# An antibody meets the ribonuclease VapC

Let's begin with an aspartate. It sits on a loop of our target, the ribonuclease VapC from Actinomycetota, beside a helical surface that mixes acidic side chains with leucines and arginines.

Here is the target: MIVVGASVLVPALVDDGGSGALARERLLASDVHVPALADVEVLSAVRRAVLAGRLPAQRGAEALEDWSELTVERYPHLPLLPRAWQLRESVSAYDAQYVALAELLGVPLVTADARLSRAPGLRCAVDLLS

And here is our starting antibody Fv: VH: QVQLQESGPGLVKPSETLSLTCTVSGFSVKNKIVHWVRQAPGKGLEWLGVIWPGSETNYNTPFTSRLTISVDTSKNQFSLKLSSVTAADTAVYYCARFHYLKEYHWGQGTLVTVSS VL: EIVLTQSPDFQSVTPKEKVTITCRASQSVRYSLHWYQQKPDQSPKLLIKHASTLESGIPSRFSGSGSGTDFTLTINSLEAEDAATYYCQQNYGDLITFGQGTKLEIK

Predicted starting complex, target first:
Amino acid sequence: MIVVGASVLVPALVDDGGSGALARERLLASDVHVPALADVEVLSAVRRAVLAGRLPAQRGAEALEDWSELTVERYPHLPLLPRAWQLRESVSAYDAQYVALAELLGVPLVTADARLSRAPGLRCAVDLLS
Amino acid sequence: QVQLQESGPGLVKPSETLSLTCTVSGFSVKNKIVHWVRQAPGKGLEWLGVIWPGSETNYNTPFTSRLTISVDTSKNQFSLKLSSVTAADTAVYYCARFHYLKEYHWGQGTLVTVSS
Amino acid sequence: EIVLTQSPDFQSVTPKEKVTITCRASQSVRYSLHWYQQKPDQSPKLLIKHASTLESGIPSRFSGSGSGTDFTLTINSLEAEDAATYYCQQNYGDLITFGQGTKLEIK
Repeated sequence: MIVVGASVLVPALVDDGGSGALARERLLASDVHVPALADVEVLSAVRRAVLAGRLPAQRGAEALEDWSELTVERYPHLPLLPRAWQLRESVSAYDAQYVALAELLGVPLVTADARLSRAPGLRCAVDLLS
Repeated sequence: QVQLQESGPGLVKPSETLSLTCTVSGFSVKNKIVHWVRQAPGKGLEWLGVIWPGSETNYNTPFTSRLTISVDTSKNQFSLKLSSVTAADTAVYYCARFHYLKEYHWGQGTLVTVSS
Repeated sequence: EIVLTQSPDFQSVTPKEKVTITCRASQSVRYSLHWYQQKPDQSPKLLIKHASTLESGIPSRFSGSGSGTDFTLTINSLEAEDAATYYCQQNYGDLITFGQGTKLEIK
């Protein structure tokens, strides 16, 4: 059981290179848990890649289909706000949702963002995917 | 187990419309992406087109005026229609699911002969 | 349109030899290049996806390499059952395209 950040989810869905392969292997190894925000972050990243010409529209449509079919447990944001607020000087509000969720569930946060792995004051293990 | 199976008439007369059905098992066709590919006897593989979420289609350029790909979610089927056929349209027709991150699945193919 | 050009068109080979087939794309497809094997009267069978990833159930004598515009399928120690036509295929662009095919025959 893991909480997975968008820095892992997006490459798992769209990256045909080595970073994507590593991310996909990590997602298959565990039950995935995310704040509901993850849906919007995935959509936004896929949209940006398509509009920038880095991703064909057909691959974008497939990535969103994959995301909708992936077995993922989703969590509302409101219960996470008090802890996310305590983290306001360490991480962004967006990252704080993932951190607060991982702390609440007592599970690792998997991320590819090295800055998040070094952030002070976290109460969860952080697995940096390299 | 994902399976795709093409069906339709084996013989079509010139100038008529070729109609094929791809019956899917192992997943729902709703909001899924499926491709059609053909292979003329002794020739290479030729991509015809794709249907993707929202029933939007993209067709290979030579076929844009003659090809229609559609989906019927109630029957769990995809369909292909190719109008105004000639002998050059004689081929084995495949429906296929080309997922760039997951398994690729081809149907068994169905031969369509265009002859008087 | 992204054109894929395979080389050679045809090759007659002896069992246990190493065979190399190339595919050149008219523009970069990054890693979105895939290899298929097709035997007579059968549908195409995926061998290699994303330039170098071996599909499950495919023998380890098959390998793929390359990125961008230049790609190679390698068969180490060819077996009689490997007589087939091989196609490269890209799905990087808006249109999918296939190479013209490479036919391998066993001597």

Every structure we discuss, and every gain, loss or tie in binding, is computed rather than measured. Numbering runs sequentially along each chain, and antibody residues always carry the label heavy or light.

At the start, light CDR1 meets that aspartate, target Asp16, while the heavy chain faces target Glu62, Glu65, Asp66 and Glu69. Each variant is made from the best design so far and compared with it.

## Heavy phenylalanine 98 to tyrosine

We change heavy phenylalanine 98 to tyrosine, and the predicted effect is negative. This CDR3 phenylalanine only grazes target Glu62. The variant cannot be placed reliably on the target, so we can't say what the added hydroxyl does.

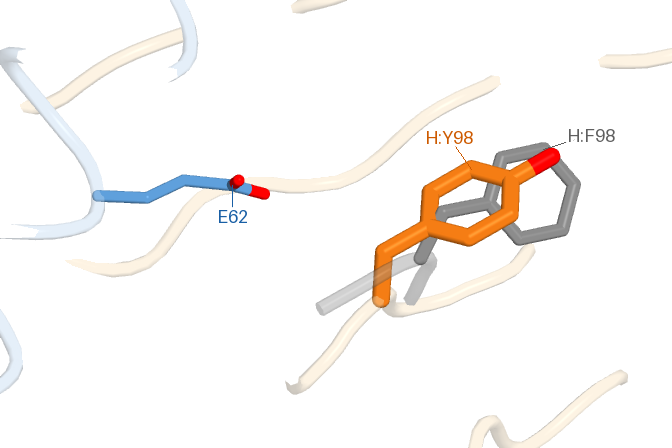
Heavy phenylalanine 98 (gray) to tyrosine (orange), laid onto the earlier design's pose, with target Glu62 (blue). The close-ups each come from a single predicted structure, whose polar contacts are dashed; some don't hold up in repeat predictions, and the text doesn't count them.

## Heavy arginine 97 to tyrosine, heavy leucine 101 to arginine

With heavy arginine 97 to tyrosine and heavy leucine 101 to arginine, computed binding goes down. The original arginine forms a salt bridge with target Glu65, and the leucine rests against target Leu13 and Arg24. Either CDR3 mutation could be costly, but we have no trustworthy model of the new contacts.

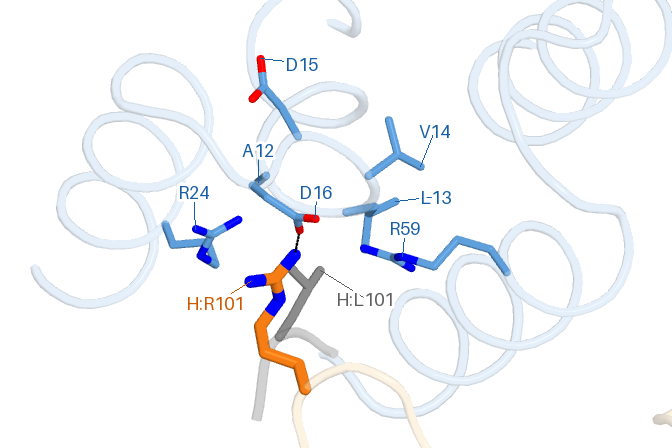
Heavy leucine 101 to arginine, with target Leu13, Asp16, Arg24 and Arg59.

## Light serine 32 to histidine

Take light serine 32 to histidine, and the antibody is predicted to bind more weakly. The serine hydrogen-bonds to target Asp16 through both backbone and side chain. A ring may fit poorly there, though the variant's placement is uncertain.

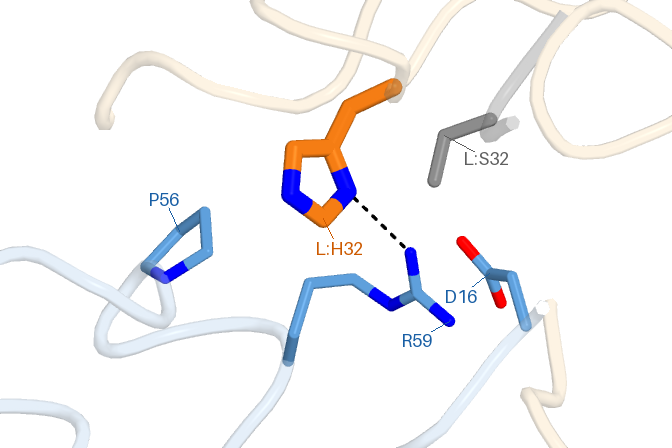
Light serine 32 to histidine, with target Asp16, Pro56 and Arg59.

## Light serine 32 to asparagine

Light serine 32 to asparagine also has a negative predicted effect. Again no dependable structure emerges. Asparagine can donate hydrogen bonds too, so perhaps target Asp16 suits the shorter reach of serine.

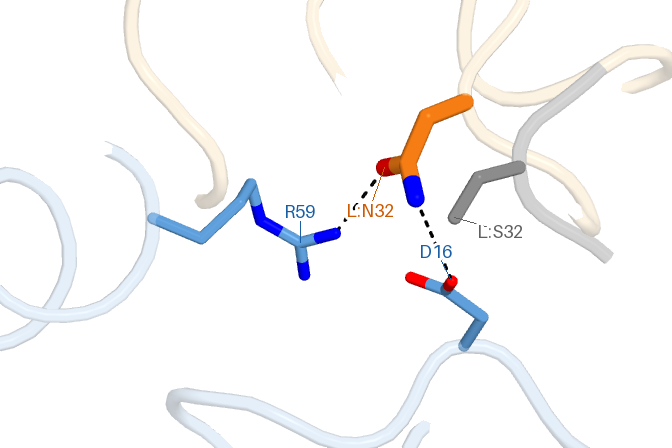
Light serine 32 to asparagine, with target Asp16 and Arg59.

## Heavy arginine 97 to histidine, light tyrosine 31 to lysine

Pairing heavy arginine 97 to histidine with light tyrosine 31 to lysine sends computed binding down. We replace the charged partner of target Glu65 and the ring lying against target Asp16 and Gly17. The new arrangement is unresolved, and we can't divide the blame. The start remains the best design so far.

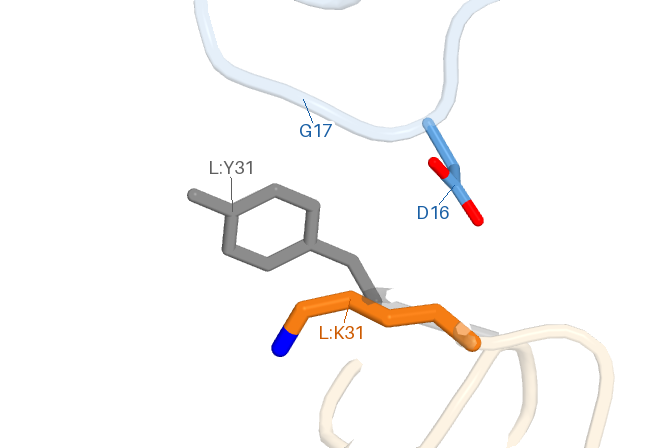
Light tyrosine 31 to lysine, with target Asp16 and Gly17.

## Light tyrosine 31 to phenylalanine

For light tyrosine 31 to phenylalanine, the predicted effect is positive. Both residues lie against target Asp16 and Gly17, and both make a backbone hydrogen bond to the aspartate. The hydroxyl seems dispensable, although these contacts don't explain the gain. We carry this mutation forward.

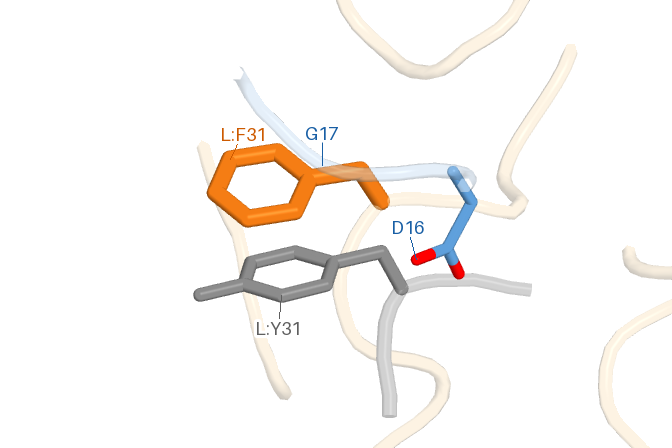
Light tyrosine 31 to phenylalanine, with target Asp16 and Gly17.

## Heavy tryptophan 52 to leucine, heavy lysine 102 to phenylalanine

The variant with heavy tryptophan 52 to leucine and heavy lysine 102 to phenylalanine is predicted to bind much more tightly. In CDR2, the tryptophan leans on target Gln58 and Ala61, which the leucine only brushes. In CDR3, the lysine's salt bridge, here with target Glu69, gives way to a ring nestled against target Asp66, Glu69 and Leu70.

Light His50 also gains contact with target Asp16 and a hydrogen bond to target Arg24. Burying nonpolar surface may be worth more than the lost salt bridge, but neither mutation is tested alone. We keep both.

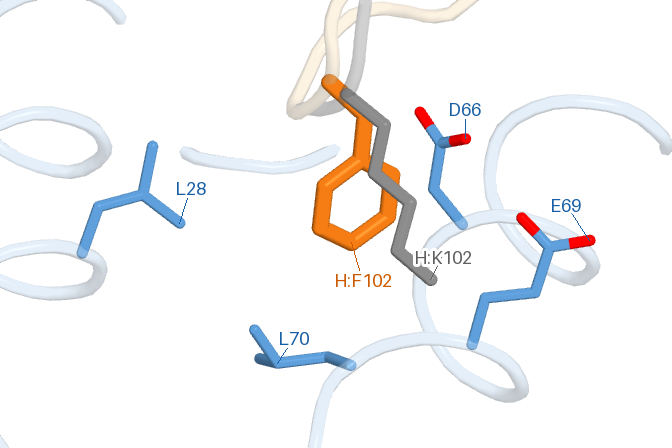
Heavy lysine 102 to phenylalanine, with target Leu28, Asp66, Glu69 and Leu70.

## Light glycine 93 to threonine

Light glycine 93 to threonine leaves computed binding about the same. Either residue at this CDR3 position hardly reaches target Pro56, and we keep the glycine.

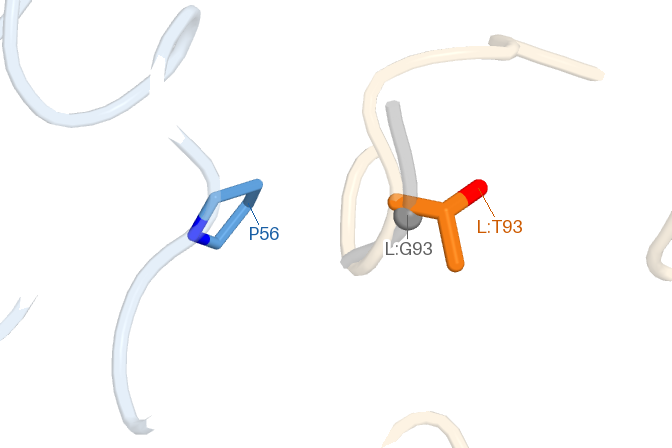
Light glycine 93 to threonine, with target Pro56.

## Heavy leucine 101 to glutamine

When we change heavy leucine 101 to glutamine, computed binding goes down. Glutamine still meets target Leu13 and Arg24, but loses the packing and backbone hydrogen bond with target Asp66. Heavy His99 and heavy Phe102 gain contacts while heavy Tyr100 loses some. A polar amide probably suits this partly greasy spot less well.

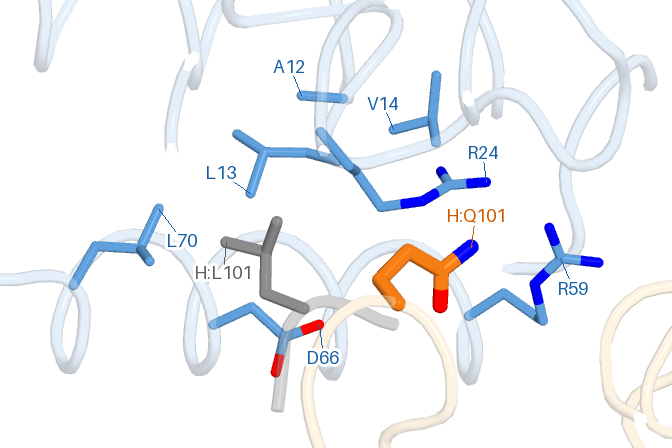
Heavy leucine 101 to glutamine, with target Leu13, Arg24 and Asp66.

## Light glycine 93 to phenylalanine

The predicted effect of light glycine 93 to phenylalanine is neutral. Like glycine, the large ring merely skims target Pro56, suggesting that this position lies at the rim of the interface. Glycine stays.

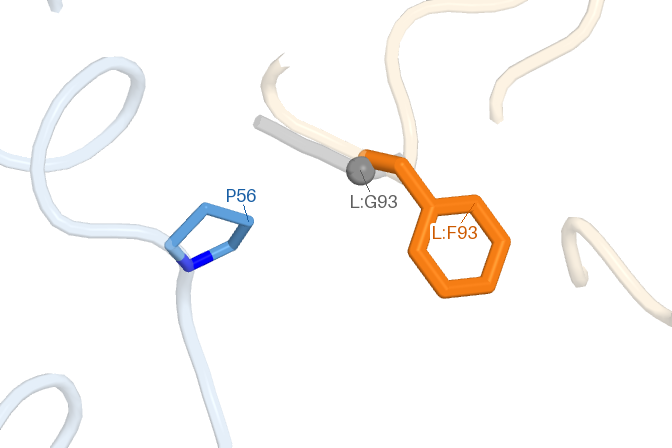
Light glycine 93 to phenylalanine, with target Pro56.

## Light serine 32 to histidine, in the current design

We return to light serine 32 to histidine, and the variant is predicted to bind far more weakly. Histidine keeps a hydrogen bond to target Asp16 but loses the backbone one. Light Arg30 also loses its salt bridge to that aspartate, and light Phe31 its backbone hydrogen bond. The extra bulk appears to dislodge the loop around it.

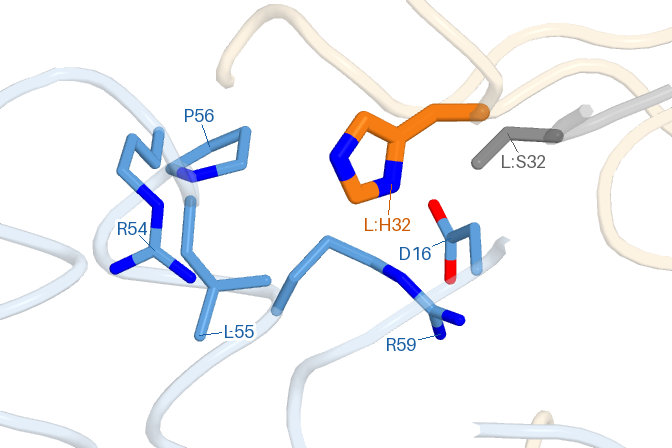
Light serine 32 to histidine, with target Asp16, Pro56 and Arg59.

## Heavy leucine 101 to lysine, light tyrosine 92 to lysine

Together, heavy leucine 101 to lysine and light tyrosine 92 to lysine have a negative predicted effect. Heavy Lys101 gains a salt bridge to target Asp16, but leaves target Asp66 and approaches the positive charge of target Arg59. Heavy His35 loses its hydrogen bond to target Glu62, while light position 92 stays peripheral. Repulsion and lost bonds may outweigh the new bridge, though we can't separate the mutations.

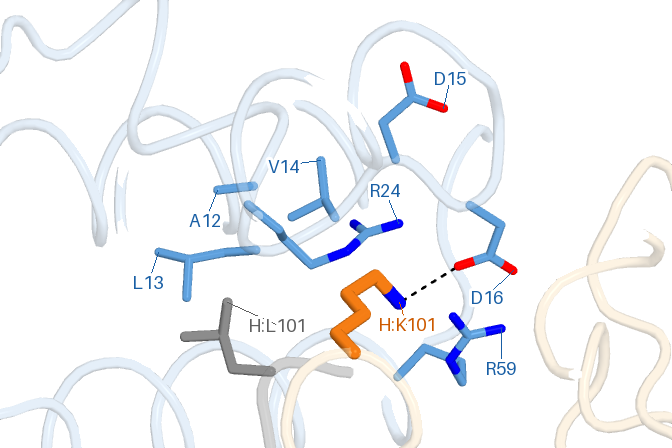
Heavy leucine 101 to lysine, with target Leu13, Asp16, Arg24 and Arg59.

## Heavy leucine 101 to methionine

With heavy leucine 101 to methionine, computed binding holds steady. Methionine preserves leucine's contacts, including the backbone bond to target Asp66, and also reaches target Ala12, Leu27, Leu28 and Leu70. Either nonpolar side chain seems to serve, and the extra contacts bring no clear benefit. We retain leucine.

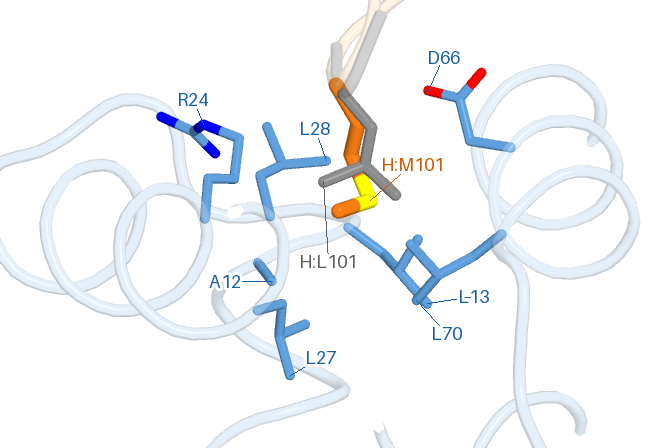
Heavy leucine 101 to methionine, with target Leu13, Arg24, Leu28 and Asp66.

## Light arginine 30 to tyrosine, light serine 32 to phenylalanine

Combine light arginine 30 to tyrosine with light serine 32 to phenylalanine, and computed binding goes down sharply. Both positions let go of target Asp16: the tyrosine finds no lasting partner, and the phenylalanine settles against target Arg59. Losing both a salt bridge and hydrogen bonds to the aspartate is the likely cause.

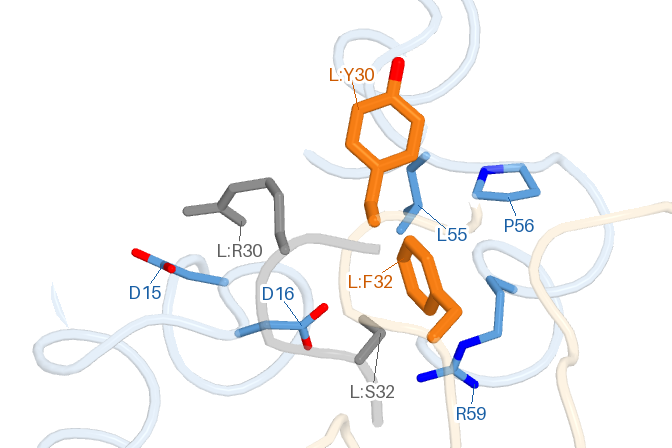
Light arginine 30 to tyrosine and light serine 32 to phenylalanine, with target Asp16 and Arg59.

## Light threonine 53 to valine

Light threonine 53 to valine makes little predicted difference. These similarly shaped CDR2 residues both have only glancing contact with target Ala21, and threonine stays.

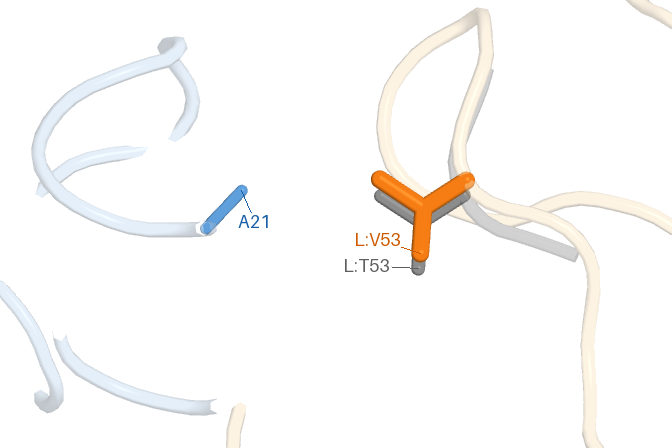
Light threonine 53 to valine, with target Ala21.

## Heavy tyrosine 100 to alanine

Change heavy tyrosine 100 to alanine, and the antibody is predicted to bind more tightly. We give up packing against target Leu13, Val14 and Arg59, plus a hydrogen bond to that arginine. The backbone bond to target Asp66 survives, and light His50 gains packing against target Arg24. The contacts alone don't explain the gain; perhaps the ring crowds the interface. We keep the alanine.

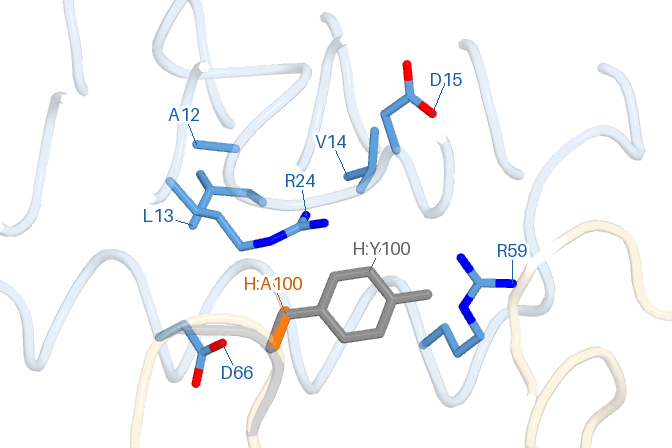
Heavy tyrosine 100 to alanine, with target Leu13, Val14, Arg59 and Asp66.

## Heavy histidine 99 to asparagine, light aspartate 94 to tryptophan

For heavy histidine 99 to asparagine with light aspartate 94 to tryptophan, the predicted effect is negative. Asparagine keeps the hydrogen bond to target Asp66 but loses the ring's packing. Tryptophan trades hydrogen bonds with target Gln58 for contact with target Ala57. Either loss could matter, and we keep neither mutation.

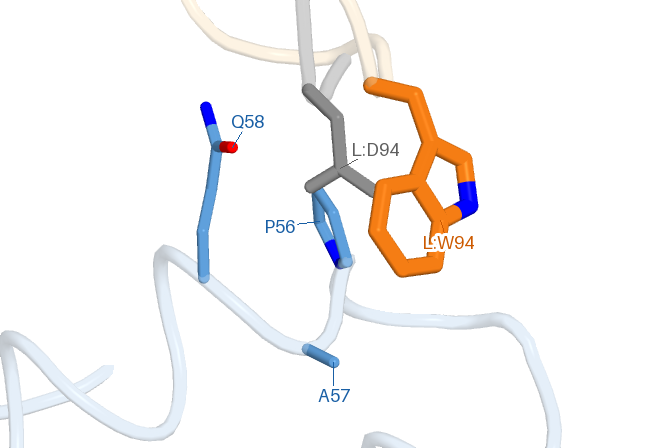
Light aspartate 94 to tryptophan, with target Pro56, Ala57 and Gln58.

## What this target asks of a binder

The best design overall combines light tyrosine 31 to phenylalanine, heavy tryptophan 52 to leucine, heavy tyrosine 100 to alanine and heavy lysine 102 to phenylalanine. It is predicted to bind far more tightly than the start, with a confidently modelled interface.

Here is its sequence: VH: QVQLQESGPGLVKPSETLSLTCTVSGFSVKNKIVHWVRQAPGKGLEWLGVILPGSETNYNTPFTSRLTISVDTSKNQFSLKLSSVTAADTAVYYCARFHALFEYHWGQGTLVTVSS VL: EIVLTQSPDFQSVTPKEKVTITCRASQSVRFSLHWYQQKPDQSPKLLIKHASTLESGIPSRFSGSGSGTDFTLTINSLEAEDAATYYCQQNYGDLITFGQGTKLEIK

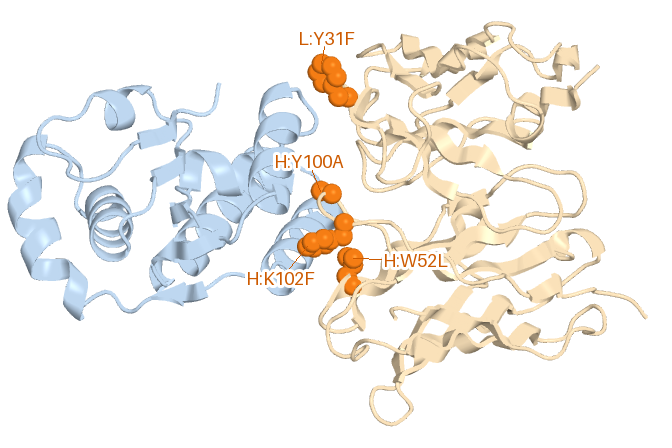
The final complex, with the target pale blue, the antibody pale orange and side chains that differ from the start as orange spheres.

So we come back to target Asp16. Around it, the predictions favor a positive charge at light 30, phenylalanine at light 31 and, most clearly, a small serine at light 32.

Along the helices, they favor a small residue at heavy 100 and leucine or methionine at heavy 101, both backbones bonding to target Asp66. Phenylalanine at heavy 102 is favored in combination with leucine at heavy 52. Heavy Arg97, heavy His99 and light Asp94 supply polar partners for target Glu65, Asp66 and Gln58 respectively, though each is tested only alongside another mutation.

The predictions argue against enlarging light 32, putting polar or charged side chains at heavy 101, or adding a hydroxyl to heavy Phe98. At the rim, the mutations tried at light 53 and light 93 make little computed difference.